# Nanobody variants against ribosome-binding factor A

The target is ribosome-binding factor A from the Patescibacteria group.

Target sequence: MSERQLKMSALISELAAEFLGSESNRLSLITVTRADISPDFARATIYISVFPDDKEEEALHFTRRKRAAFRDMLKKRLSVRRIPFVEFELDYGEKNRQRIDEISNDVQ

Starting nanobody, numbered sequentially along the chain: EVQLVESGGGLVQAGGSLRLSCAASGFTVSDYFMDWYRQAPGKQRVVVASIFGKRFIFYSNSVKGRFTISRDNAKNTVYLQMNSLKPEDTAVYYCAAMRPVDFGSWEDYWGQGTQVTVSS

This is the structural model for those sequences.
């Protein structure tokens, strides 16, 4: 991943976290873990983790319904002509990492 | 007009510490990726550390654990705390500010650099 892609991914991740913080539902905690952006900057995928785990499907559907609102926020906050298409997905890598961290934190 | 002014460089013995400062004017540091780069003699300029937003901090592998980037928004200033310095850290250190302004286009500003020399 190029330096510019890394920075753009970080920027979108930061704005998604801000956006979802203002849109959070009362039944689950939704955390943005990372974002990926395509090399041509046409598509961005926002990865989320959800607590508790049994609210994952509901939370994913919630974020997907908010895609247009998030793109509107991006248009207002970024001084760029084109905004990538946005998808929200569960972060299965973060899910595995979080489980490992919980075990480690309990020991330490 | 945009300016980035680095300071805090100098000569230090191996194992020592230095703190670099980058005072910015003409823009707000919190709106930009704020980077430290370094260029050793005869080498290409490479990124050392980067800070943006609430959560993004990056360090190159060669400095991770020894250097700390930080930002003071009230002073519009970025810092690089350099600990456990090695002769290999000898370079000109540049402050840079970067952000996207269109698809595939970026706005870059660079300071003049400050020399860091680490003696054995």

All structures and outcomes here are computed predictions, untested by experiment.

## CDR1 and the neighboring loops

The first round makes the CDR1 swap D35S, which scores below the starting design. D35 forms a salt bridge with target K7 while lying near the like-charged target E3. The serine variant cannot be placed reliably, suggesting that the bridge outweighs any repulsion.

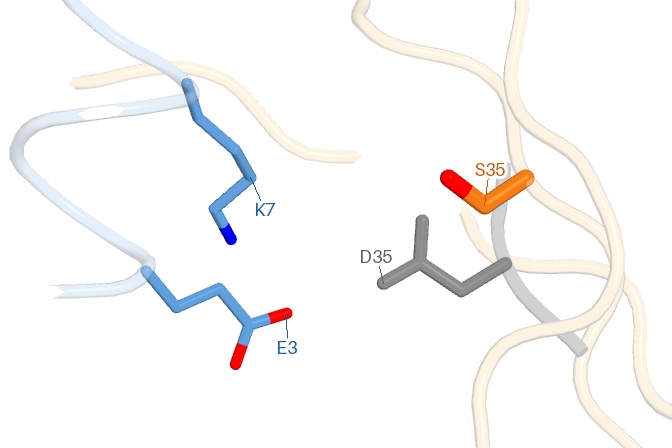
D35S beside target E3 and K7, with the old side chain gray, the new one orange and target residues blue. Dashes in these pictures mark polar contacts in a single prediction; a bond that most other predictions lack is treated as absent in the text.

Pairing S50G in CDR2 with G104V in CDR3 gives a poorer predicted binder. Position 50 loses a glancing contact with target K7, while valine, like glycine, only brushes target F41. Binder F52 and R55 also stop resting against target E14, which may account for the decline.

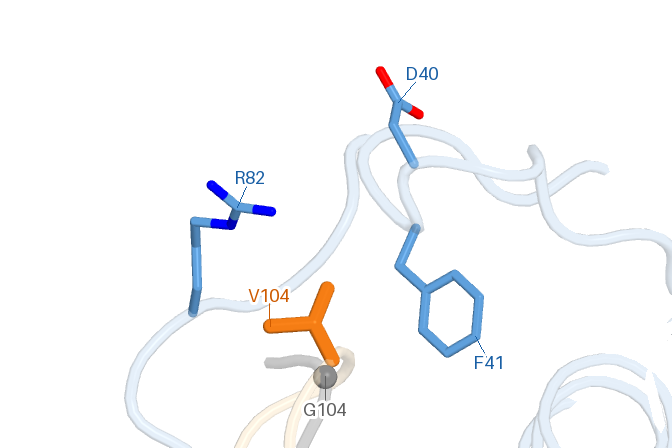
G104V with target D40, F41 and R82.

F33E in CDR1 and W106L in CDR3 are together strongly disfavored by the calculation. F33 lies against target K7 and L11, and W106 against target R4 and K7. Without these rings the binder finds no dependable position, plausibly because they cover leucine and the hydrocarbon stems of the basic residues.

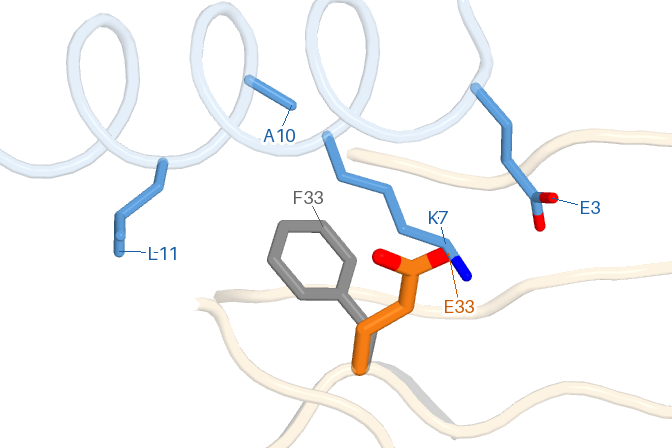
F33E, overlaid on the starting pose, with target E3, K7, A10 and L11.

Combining D35Q with the CDR3 swap D102E scores far below the start. Glutamine removes the charge that pairs with target K7, and glutamate lengthens a side chain lying along target R81. The resulting complex is uncertain, and the two effects cannot be separated.

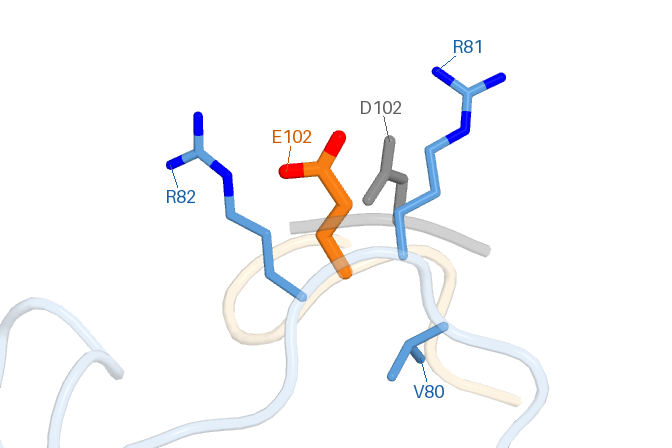
D102E with target V80, R81 and R82.

W106Y alone is expected to hurt greatly. The variant has no reliable placement, so tyrosine, though aromatic, appears unable to replace the broader tryptophan ring against target R4 and K7.

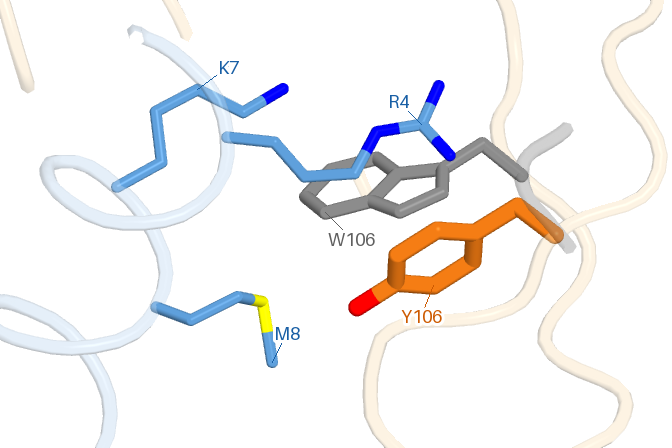
W106Y with target R4, K7 and M8.

The single swap F33M yields a much poorer predicted binder. Methionine keeps the position hydrophobic, yet the binding geometry becomes uncertain. The surface formed by target K7 and L11 may need the flat, rigid shape of phenylalanine.

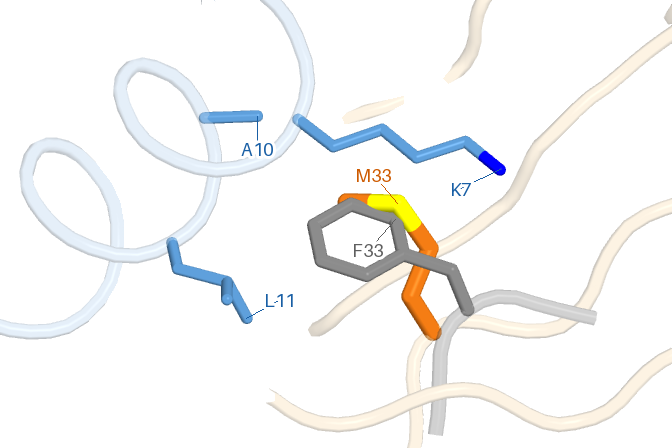
F33M with target K7, A10 and L11.

## CDR2 and CDR3 along the target helix and loops

F52I in CDR2 scores above the start and becomes the current lead. Phenylalanine contacts target L11 and E14, whereas the smaller, branched isoleucine sits among K7, A10 and L11 on the same helix. Binder F56 gains packing with target E14, V101 a backbone hydrogen bond with target R81, and D102 a salt bridge with target R82. These gains seem to outweigh the packing that binder R55, P100 and W106 lose with target E14, L11 and K7, respectively.

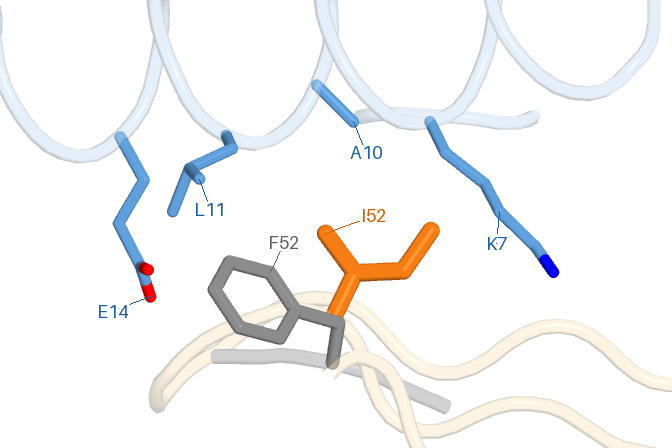
F52I with target K7, A10, L11 and E14.

Adding T28P in CDR1 together with W106Y is far inferior by the score to the current lead. T28 has no consistent target contact, while W106 leans on target R4. The variant cannot be positioned with confidence, and the earlier result for W106Y makes that swap the likelier cause.

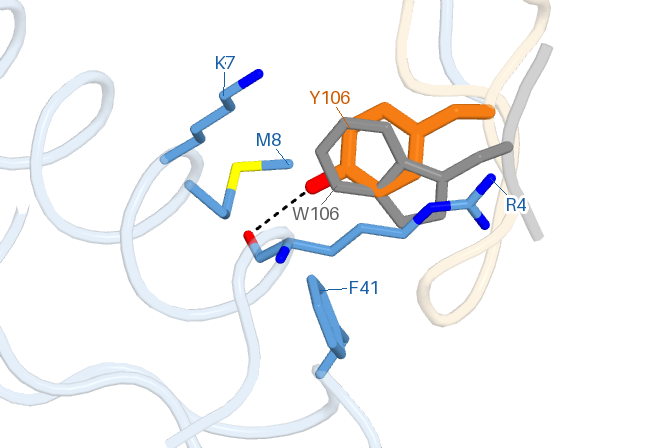
W106Y with target R4, K7, M8 and F41.

The next round couples I57P in CDR2 with D108L in CDR3, and the calculation strongly disfavors it. I57 only grazes target N105, but D108 makes a salt bridge with target R4 that leucine cannot form. Proline may also distort the backbone, and either change could explain why no clear binding arrangement emerges.

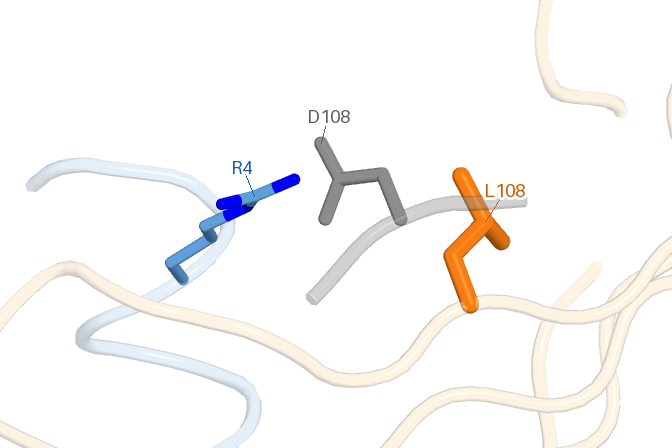
D108L with target R4.

F56I in CDR2 and F103L in CDR3 together make a better predicted binder, and both are carried forward. I56 keeps contact with target A10 and E14 and adds L11. L103 stays against target A42, R82 and P84 but leaves F41 and I83. The binder shifts, bringing F33 against target M8, S50 into a hydrogen bond with target K7, and K54 into a salt bridge with target E18. Smaller side chains may allow this reseating, though neither swap can be credited alone.

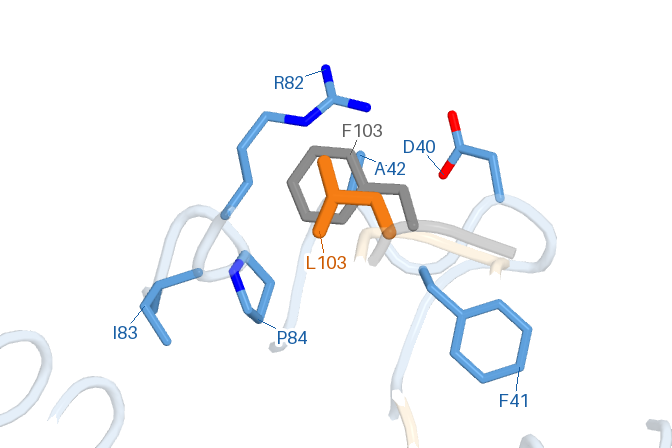
F103L with the target loop residues D40 to A42 and R82 to P84.

D102Q scores far below the current lead. By now D102 forms salt bridges with target R81 and R82 and a hydrogen bond to the R82 backbone. Neutral glutamine leaves the complex poorly defined, consistent with a need for a short acidic side chain at this basic loop.

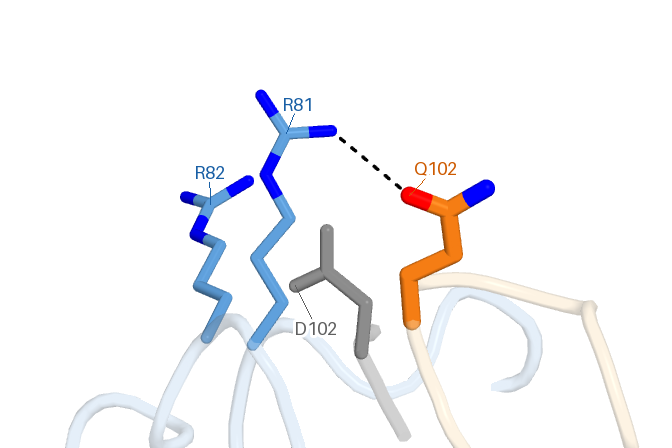
D102Q with target R81 and R82.

I52E, joined by R99N in CDR3, is expected to hurt severely. I52 contacts target K7 and L11, and R99 hydrogen-bonds to the backbone of target S79. The variant has no trustworthy placement, perhaps because it puts a charge against leucine, because asparagine has less reach than arginine, or both.

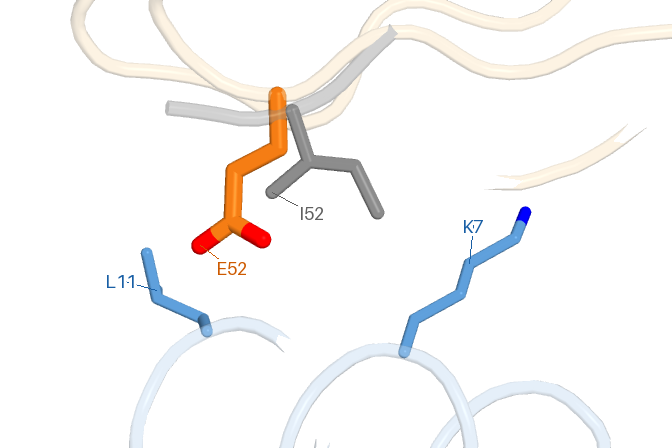
I52E, overlaid on the earlier design's pose, with target K7 and L11.

With G104P in CDR3, the design is a far poorer predicted binder. G104 only skims target D40 and F41, so its contacts do not explain why the placement becomes unreliable. The loop may need a backbone shape that proline cannot adopt.

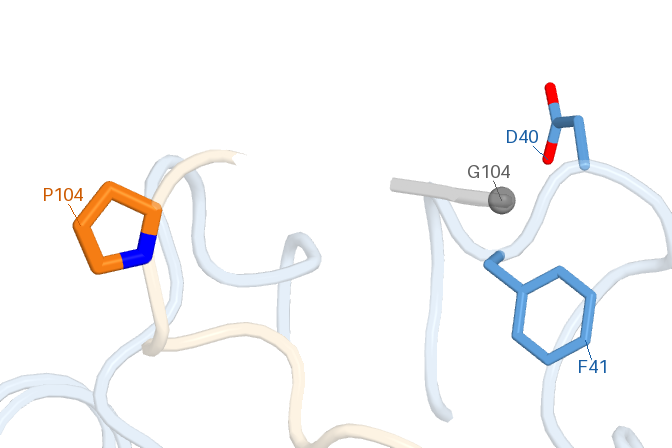
G104P, overlaid on the earlier design's pose, with target D40 and F41.

The CDR2 pair I52M and I56L is superior by the score and joins the current lead. M52 keeps target L11 but releases K7, while L56 retains target A10, L11 and E14. Binder R55 gains a salt bridge with target E14. Meanwhile F33 leaves target M8, and the hydrogen bonds from S50 to target K7 and from the K54 backbone to target E14 disappear. The new bridge may compensate, but the contacts do not clearly explain the gain or assign it to either swap.

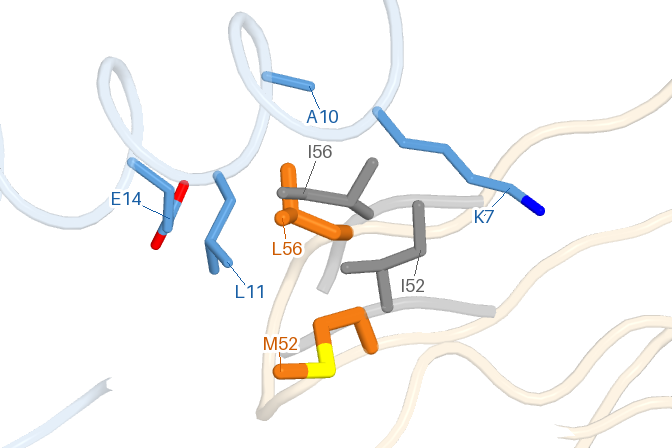
I52M and I56L with target K7, A10, L11 and E14.

## CDR3 and CDR1 at the basic loop and helix face

D102G is heavily disfavored by the calculation against the current lead. Glycine makes only fleeting contact with target V80 and R82, giving up aspartate's salt bridges and hydrogen bond. Binder L103 picks up target I83, apparently too little to offset the lost charge pairing.

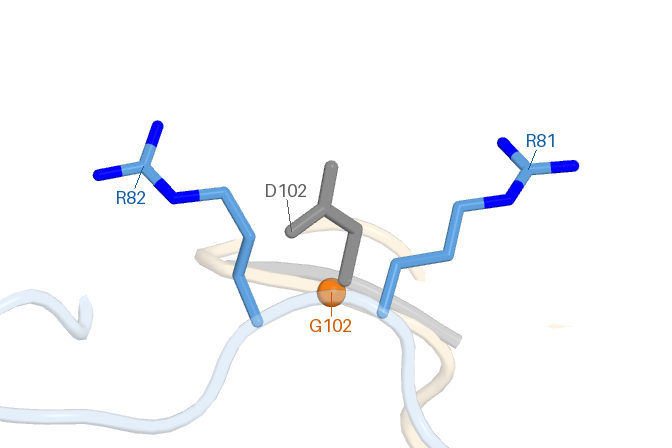
D102G with target R81 and R82.

A round with F33S in CDR1 and P100S in CDR3 scores far below the current lead. F33 covers target K7 and L11, and P100 sits against target M8 and V80. Small polar serines probably leave these surfaces uncovered, although the variant's geometry is too uncertain to confirm it.

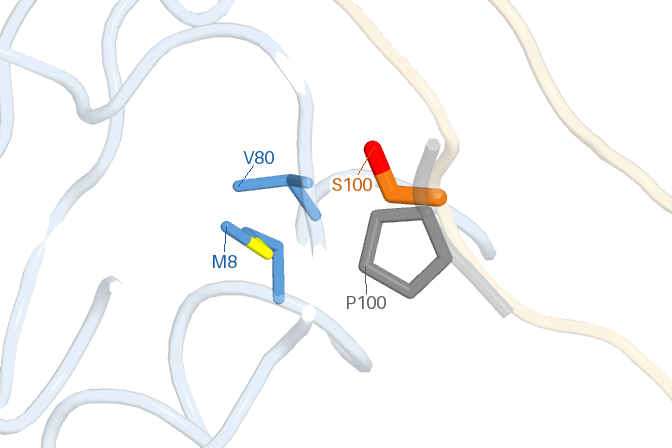
P100S, overlaid on the earlier design's pose, with target M8 and V80.

On its own, F33T is greatly inferior by the score. Threonine reaches target K7 but not L11. Binder M52 and L56 also lose target L11, and R55 loses its bridge to target E14. New contacts from M52 to target K7 and from K54 to target E14 and E18 do not make up the difference, suggesting that the F33 ring helps organize a hydrophobic cluster around target L11.

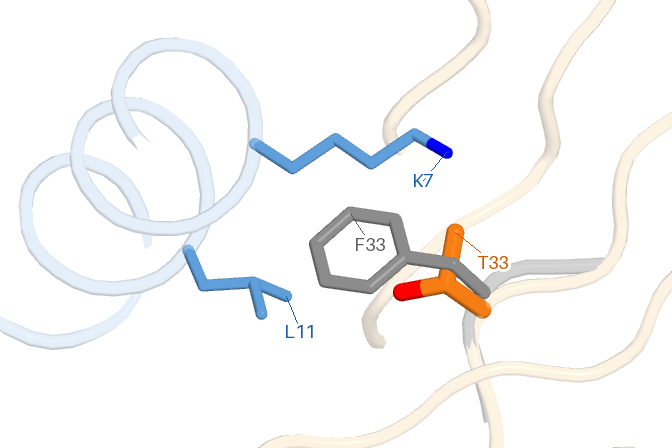
F33T with target K7 and L11.

## The whole interface

The best design carries F52M, F56L and F103L relative to the start. It is a far better predicted binder, with an interface modelled at moderate confidence.

Final sequence: EVQLVESGGGLVQAGGSLRLSCAASGFTVSDYFMDWYRQAPGKQRVVVASIMGKRLIFYSNSVKGRFTISRDNAKNTVYLQMNSLKPEDTAVYYCAAMRPVDLGSWEDYWGQGTQVTVSS

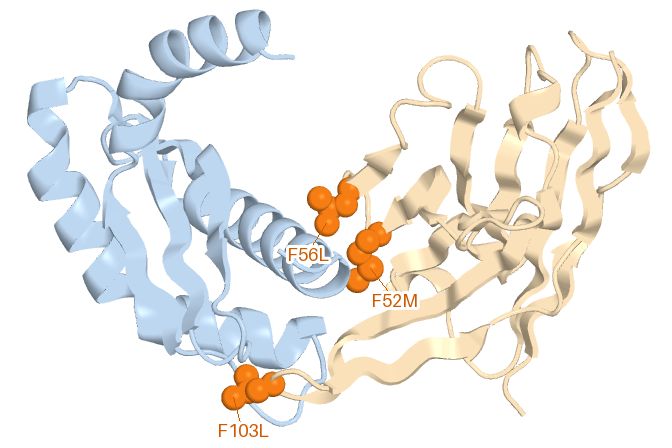
The final complex, with the target pale blue, the binder pale orange and side chains that differ from the start as orange spheres.

The predictions favor a binder that covers the target helix around K7, A10 and L11 with hydrophobic side chains: phenylalanine at 33, methionine or isoleucine at 52, and leucine or isoleucine at 56. They also favor tryptophan at 106, against target R4 and F41. Binder P100 meets target M8 and V80, and L103 fits between the target loops at F41, A42, R82 and P84. The preferences at 56, 100 and 103, and for methionine at 52, rest on paired swaps.

Around these contacts, the predictions favor complementary charges, most clearly binder D102 facing target R81 and R82, and binder D35 facing target K7. The bridges from binder D108 to target R4 and from binder R55 to target E14 fit the same pattern, though neither is tested alone. The calculation disfavors neutralizing these aspartates, replacing the rings at 33 or 106 even with similar residues, and putting proline at 104. Glutamate at 52 and proline at 57 are also suspect, each appearing only in a strongly disfavored pair.